# Nanobody variants against a Streptomyces DUF2442 domain-containing protein

The target is a DUF2442 domain-containing protein from Streptomyces: MEHAPILVQRISPAGGRRVVIRIRGVDTVLGVAFSDADLIEFLRRIEIPDPDELVLGDSEVIAWQGGRPHQYE

The starting nanobody, numbered sequentially along its chain, is: EVQVVESGGGLVQPGGSLRLSCAASGFSFTSGAFIIGWYRQAPGNQHERVAIIFAKGSTIYPDSVKGRFTISRDNAKNTGYLQMNSLKSEDTAVYYCATLIILRSDKAAVYWGQGTQVTVSS

This is the structural model for those sequences.
Amino acid sequence: MEHAPILVQRISPAGGRRVVIRIRGVDTVLGVAFSDADLIEFLRRIEIPDPDELVLGDSEVIAWQGGRPHQYE
Amino acid sequence: EVQVVESGGGLVQPGGSLRLSCAASGFSFTSGAFIIGWYRQAPGNQHERVAIIFAKGSTIYPDSVKGRFTISRDNAKNTGYLQMNSLKSEDTAVYYCATLIILRSDKAAVYWGQGTQVTVSS
């Protein structure tokens, strides 16, 4: 069973959340998001289909690690 | 059923070259442009990312292999490649090819094979 490959890490003390792809336990950083727009852009750059629907529709392919979804500070 | 099979590993002397292949079946690279990654694991270590190629062709390499390894993809053949040059003993590991597929807005899958052994030894 495969888990969510896109991880939005905990909100940092300075605000923002690191976004990573996790494959075989190895994280690859896509960027630091300060908004849903940032997260959507990171996913668009790697050509994830319909990234706005993934983010705004609370897709299970994105795991929010700490804080609430869509919260960046 | 999606399947990924790595091949091309072997025993090689330091300074040598190998070309690894990653053959995918049960899914077309042309129907969804996702990532292809090469990862390696030496005994007692965690997996290390050695290359990623994105759908648009951009790549990521760690400093340990940059300039020596080149990832590429041939979408018409559903195949990814890792060209490894100037091999060092530190490159000895099992190499795994992984693919990430987003099937729908609520489902993703990562596929990888059983790996291919690369041994760099004099």

Every structure and outcome here is a model's prediction, plausible but not checked by experiment.

1. We begin with A98L, in the binder's CDR3. This mutant is a poorer predicted binder, so the starting design remains our baseline. The alanine only grazes target I23, and with leucine the model cannot place the nanobody reliably. The larger side chain may not fit, but we have no trustworthy new contacts to check that against.

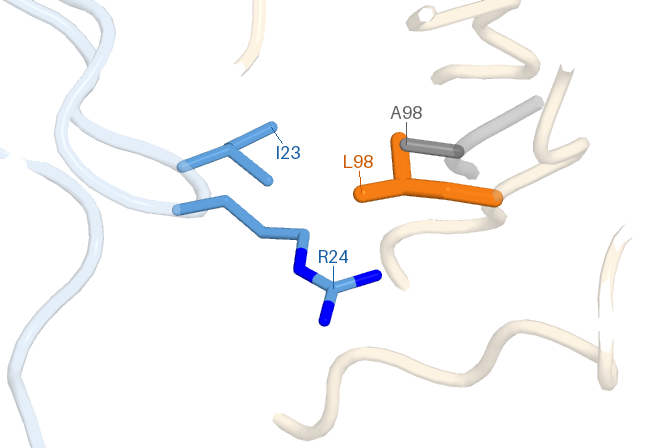
A98L is shown with the old side chain in gray, the new one in orange, and target I23 and R24 in blue. Here and below, any dashes link polar atoms that lie close in one sampled model; the discussion ignores those that don't recur across predictions.

2. The swap V110E, also in CDR3, is expected to help, and it becomes the baseline. Valine makes only glancing contact with target P5 and I23. Glutamate rests against target I23 and hydrogen-bonds to target H3 and the backbone of R24. Reaching these polar partners probably outweighs the loss of a hydrogen bond between binder H47 and target R24.

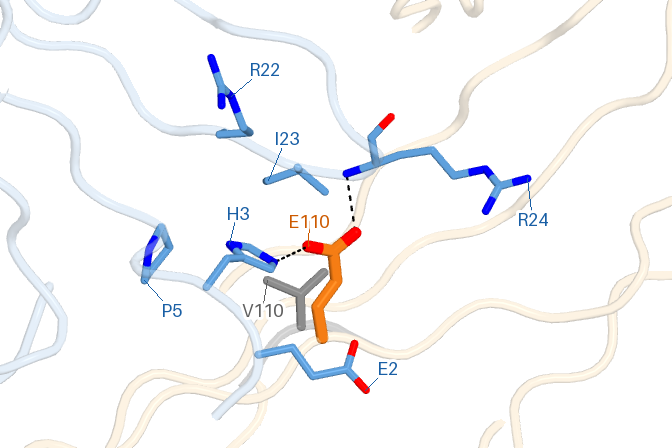
V110E is shown with target H3, P5, I23 and R24.

3. At the same position we try E110W. By the model, this mutant is less likely to bind, and glutamate stays. Tryptophan covers target P5, I21 and I23 but gives up the hydrogen bonds to H3 and R24. Binder L100 also loses target I21, and binder Y39 loses target R24. Extra hydrophobic surface seems a poor exchange for polar bonds here.

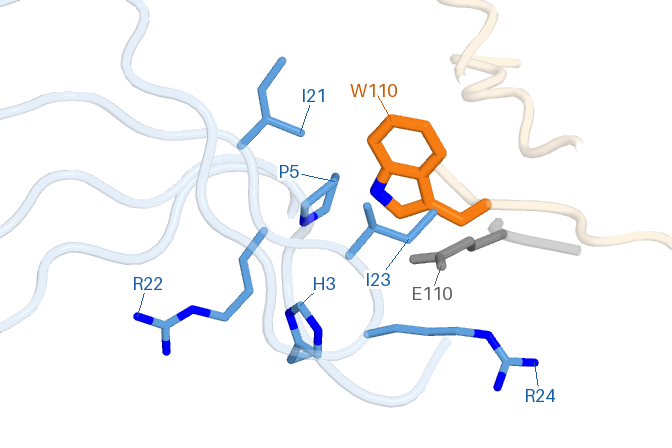
E110W appears among target H3, P5, I21, I23 and R24.

4. Now I102D is paired with E110W in CDR3. The pair is predicted to be harmful and is set aside. Binder I102 lies against target I48, whereas aspartate finds no lasting partner, as we might expect of a charge beside a hydrophobic residue. Tryptophan again meets target P5, I21 and I23, and the whole nanobody shifts. Since E110W is unfavorable alone, we cannot tell how much the aspartate costs.

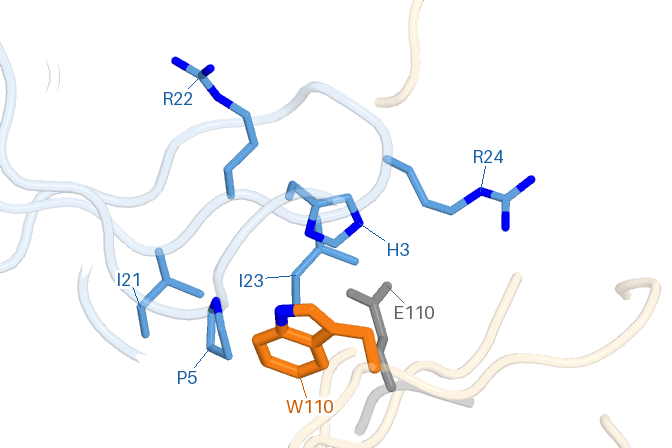
The E110W swap of this double mutant is shown with target H3, P5, I21, I23 and R24.

5. Next comes D106H, in CDR3, which is predicted to be harmless but no improvement. Aspartate contacts S59 in a target loop, while histidine leans on the target's helical E53 and L54. Binder H47 also regains its hydrogen bond to target R24. The trade appears roughly even, and the baseline stands.

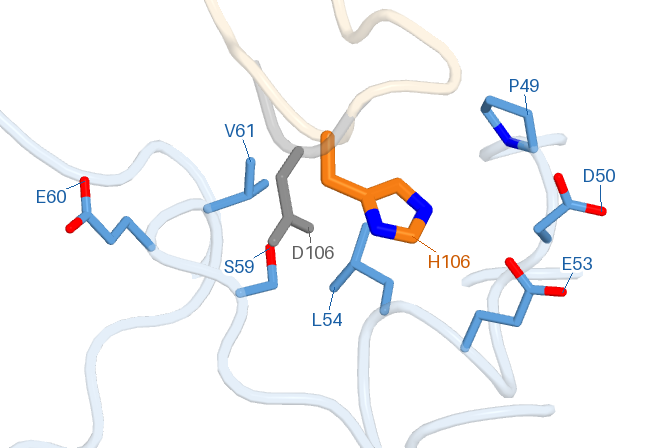
D106H is drawn near target E53, L54 and S59.

6. This mutant combines L100F, I102F and E110T in CDR3. It is about as likely to bind as the baseline, by the model, and is not kept. Binder position 100 moves from target P5, I21 and I23 to I6 and I48. Binder F102 keeps target I48 and adds P49, L54 and V61. Threonine stays against target I23, but a backbone-to-backbone hydrogen bond with target E2 replaces the glutamate's bonds. Meanwhile, binder R104 loses its salt bridge to target D50. Broader aromatic contact may be offsetting the polar losses.

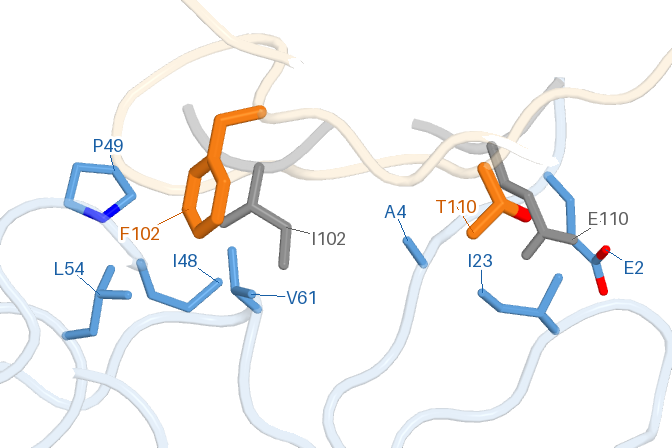
I102F and E110T are shown with target E2, I23, I48, P49, L54 and V61.

7. We move to CDR2 for K56S. The swap is predicted to be tolerated, without benefit, so the baseline is unchanged. Lysine sits against target E47 and hydrogen-bonds to it through its own backbone. Serine touches target I46 and E47 and bonds to the backbone of R45, while binder A33 picks up target I48. The short polar residue seems to offer an equivalent way of meeting the end of this target helix.

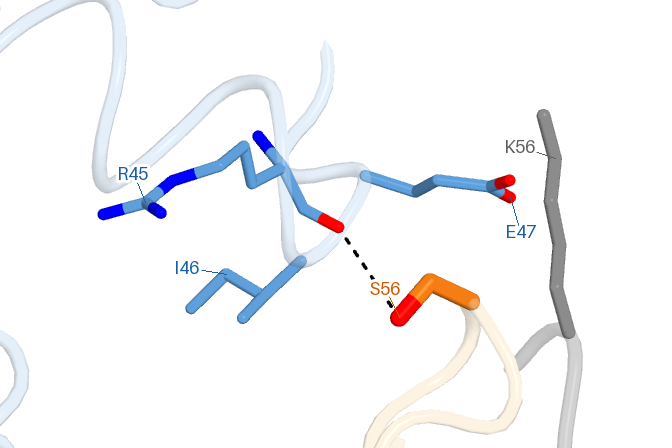
K56S appears beside target R45, I46 and E47.

8. Here K56S, L103T and D106H come together. The mutant is a better predicted binder, and all three swaps enter the baseline. Serine again reaches target R45, I46 and E47. Position 103, in CDR3, only brushes target P49 as either leucine or threonine. Histidine again trades target S59 for E53 and L54, but now also lies against D50 and hydrogen-bonds to the backbone of P49 and D50. Binder F54 gains target L30 as well. The histidine's fuller engagement may contribute, but K56S and D106H are each neutral alone and L103T is not tested separately, so the credit belongs to the combination.

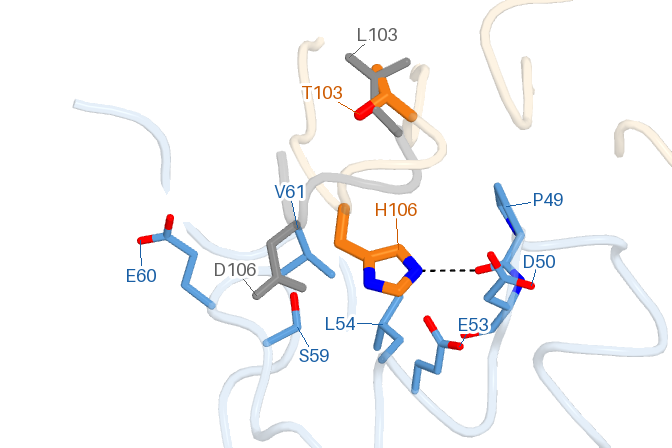
D106H and L103T are shown with target P49, D50, E53, L54 and S59.

9. The CDR3 swap L100K is expected to hurt badly, and we keep the leucine. It occupies a hydrophobic patch formed by target P5, I21 and I23. Lysine retains P5 and I23 and hydrogen-bonds to the backbone of target R22, but lets go of I21. Binder H106 also loses its bond to target D50. Stripping water from a charged group is costly, and the new hydrogen bond probably cannot repay that.

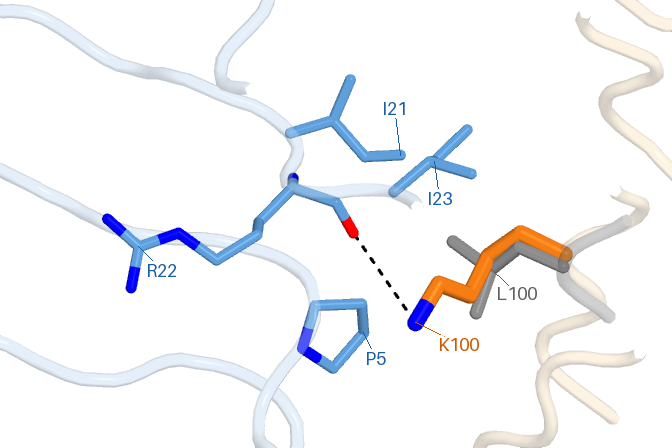
L100K is drawn with target P5, I21, R22 and I23.

10. Now take A33D and I35M in CDR1, with A55K in CDR2. This mutant is far less likely to bind, by the model, and is dropped. Binder A33 rests on target I48, whereas aspartate merely skims E47 and P49. Methionine keeps the isoleucine's contact with target I23 and adds I21. Position 55 stays marginal, near target E47. Losing the alanine's nonpolar contact is a plausible cause, though the three swaps cannot be separated.

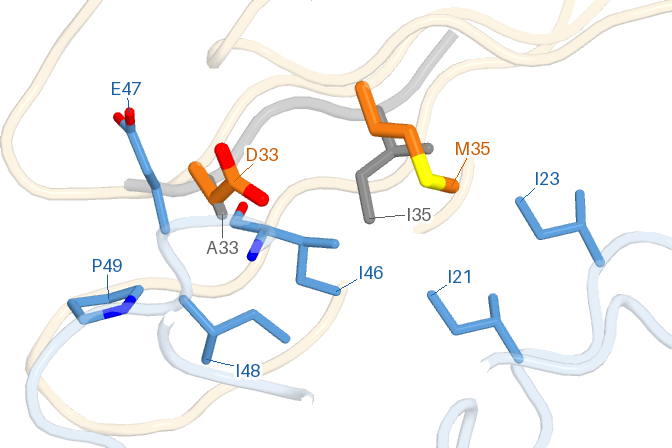
I35M and A33D appear with target I21, I23, E47, I48 and P49.

11. In CDR1 we try F34V. It is predicted to be advantageous and is carried forward. Neither phenylalanine nor valine holds a consistent contact with the target, so the contacts do not explain the gain. The smaller, branched residue might favor a useful loop shape, but that is conjecture.

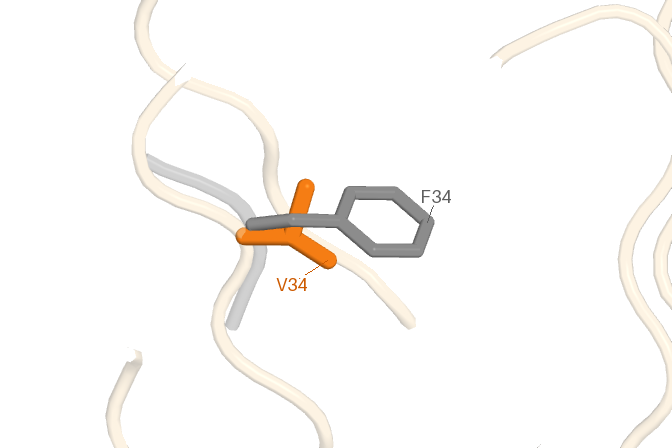
F34V is shown with no target residue close enough to be drawn.

12. Next door, A33F gives a much poorer predicted binder, so alanine stays. Where alanine touches just target I48, phenylalanine spreads over I46, E47, I48 and P49. However, binder S56 and H106 lose their hydrogen bonds to the target backbone at R45 and D50, respectively, and binder I102 loses target I6. The ring seems to act as a wedge, gaining its own contacts at its neighbors' expense.

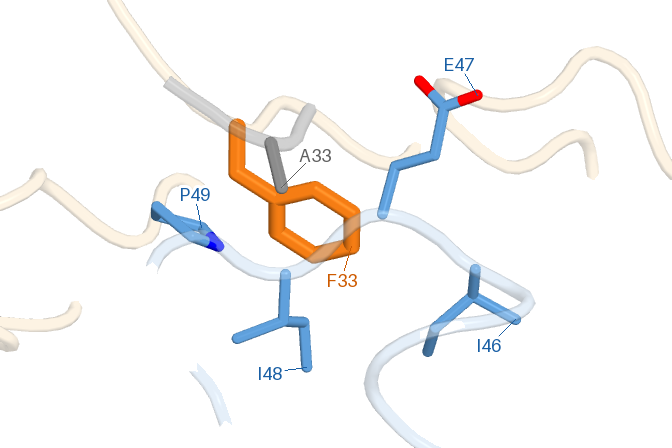
A33F is drawn beside target I46, E47, I48 and P49.

13. Back in CDR2, S56L is predicted to be damaging and is not adopted. Leucine keeps only target E47, giving up the serine's contact with I46 and its hydrogen bond to the R45 backbone. Serine and lysine each make a hydrogen bond from this position, one way or another, and leucine makes none, which may explain the difference.

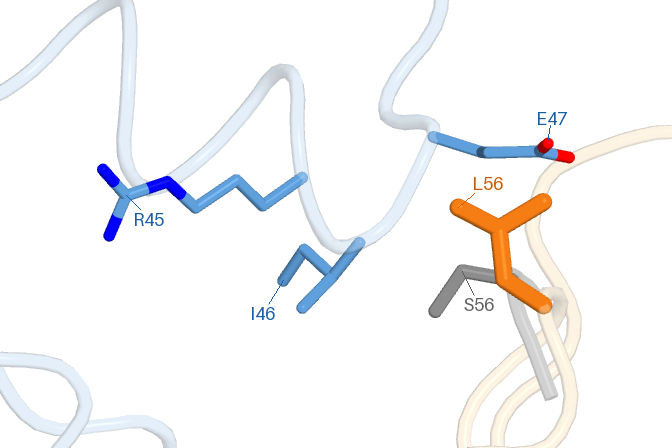
S56L is shown with target R45, I46 and E47.

14. With A108L, in CDR3, the nanobody is less likely to bind, by the model, and the baseline holds. Both side chains contact target P5 and V61, so the added bulk finds no new partner. Elsewhere, binder I60 gains target T28 while binder I102 loses target I6. Crowding may be nudging CDR3, although the contacts give only weak evidence.

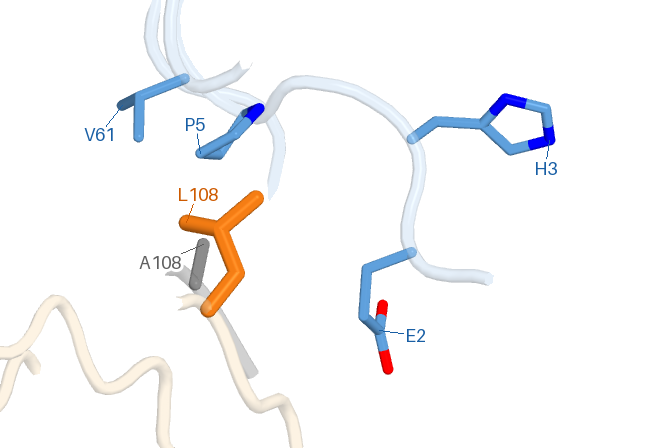
A108L appears near target E2, H3, P5 and V61.

15. This mutant carries I60M in CDR2 and I101Q in CDR3. Together they are expected to help, and both join the baseline. Position 60 makes only faint contact with target T28 and V29, before and after, and position 101 has no stable target partner in either form. The contacts therefore offer no explanation, and we cannot credit either swap alone.

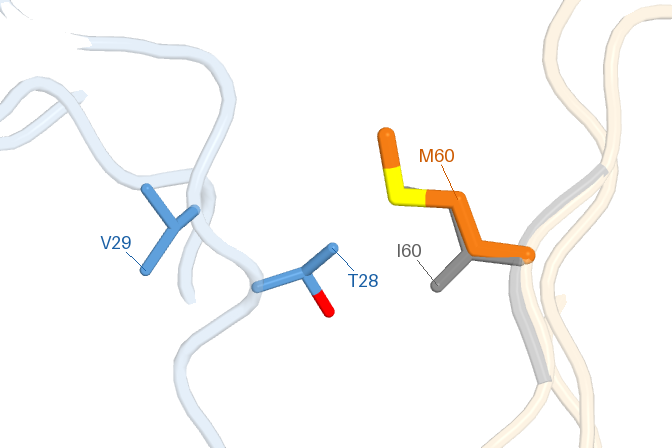
I60M is drawn alongside target T28 and V29.

16. The CDR2 swap F54E is predicted to be very harmful, and phenylalanine is retained. Its ring spans target L30 and I46, while glutamate reaches only I46. Nearby, binder S56 loses both target I46 and its hydrogen bond to the R45 backbone. A carboxylate probably suits these hydrophobic side chains poorly and unsettles the adjoining part of the loop.

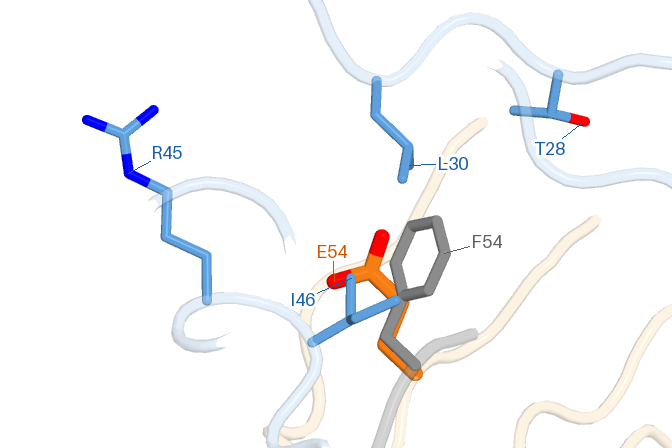
F54E is shown with target T28, L30, R45 and I46.

The best design in the series carries F34V, K56S, I60M, I101Q, L103T, D106H and V110E. It is a far better predicted binder than the start, with a confidently modelled interface, and its sequence is: EVQVVESGGGLVQPGGSLRLSCAASGFSFTSGAVIIGWYRQAPGNQHERVAIIFASGSTMYPDSVKGRFTISRDNAKNTGYLQMNSLKSEDTAVYYCATLQITRSHKAAEYWGQGTQVTVSS

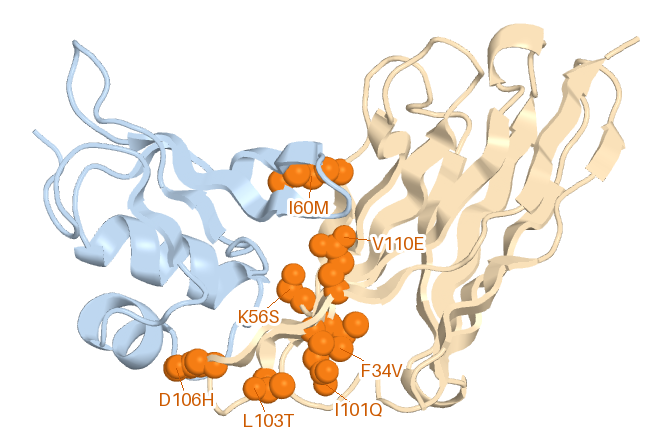
The whole final complex shows the target in pale blue and the binder in pale orange, with side chains that differ from the start as orange spheres.

So what does this target want? The predictions favor hydrophobic side chains over its nonpolar patches: binder F54 on target L30 and I46, binder L100 on target P5 and I23, and binder I102 on target I6 and I48. The framework contributes too, though it is not varied here. Binder Y39, Y96 and W112 gather around target R24, and binder R49 hydrogen-bonds to target T28.

Around those patches, the model favors polar residues that reach the target's backbone. The clearest case is binder E110, bonding to target R24. Binder S56 and H106 do similar work, the first at target R45 and the second at P49 and D50, but their predicted benefit appears only in the combination that includes T103. Binder V34 and the M60 and Q101 pair are also favored, despite little or no direct contact.

The predictions argue against charge in the hydrophobic contacts, above all glutamate at binder position 54 and lysine at 100, and against replacing the hydrogen bonds at 56 and 110 with large nonpolar side chains. They also favor keeping alanine at binder positions 33, 98 and 108, where each larger residue tried alone gives a poorer predicted binder.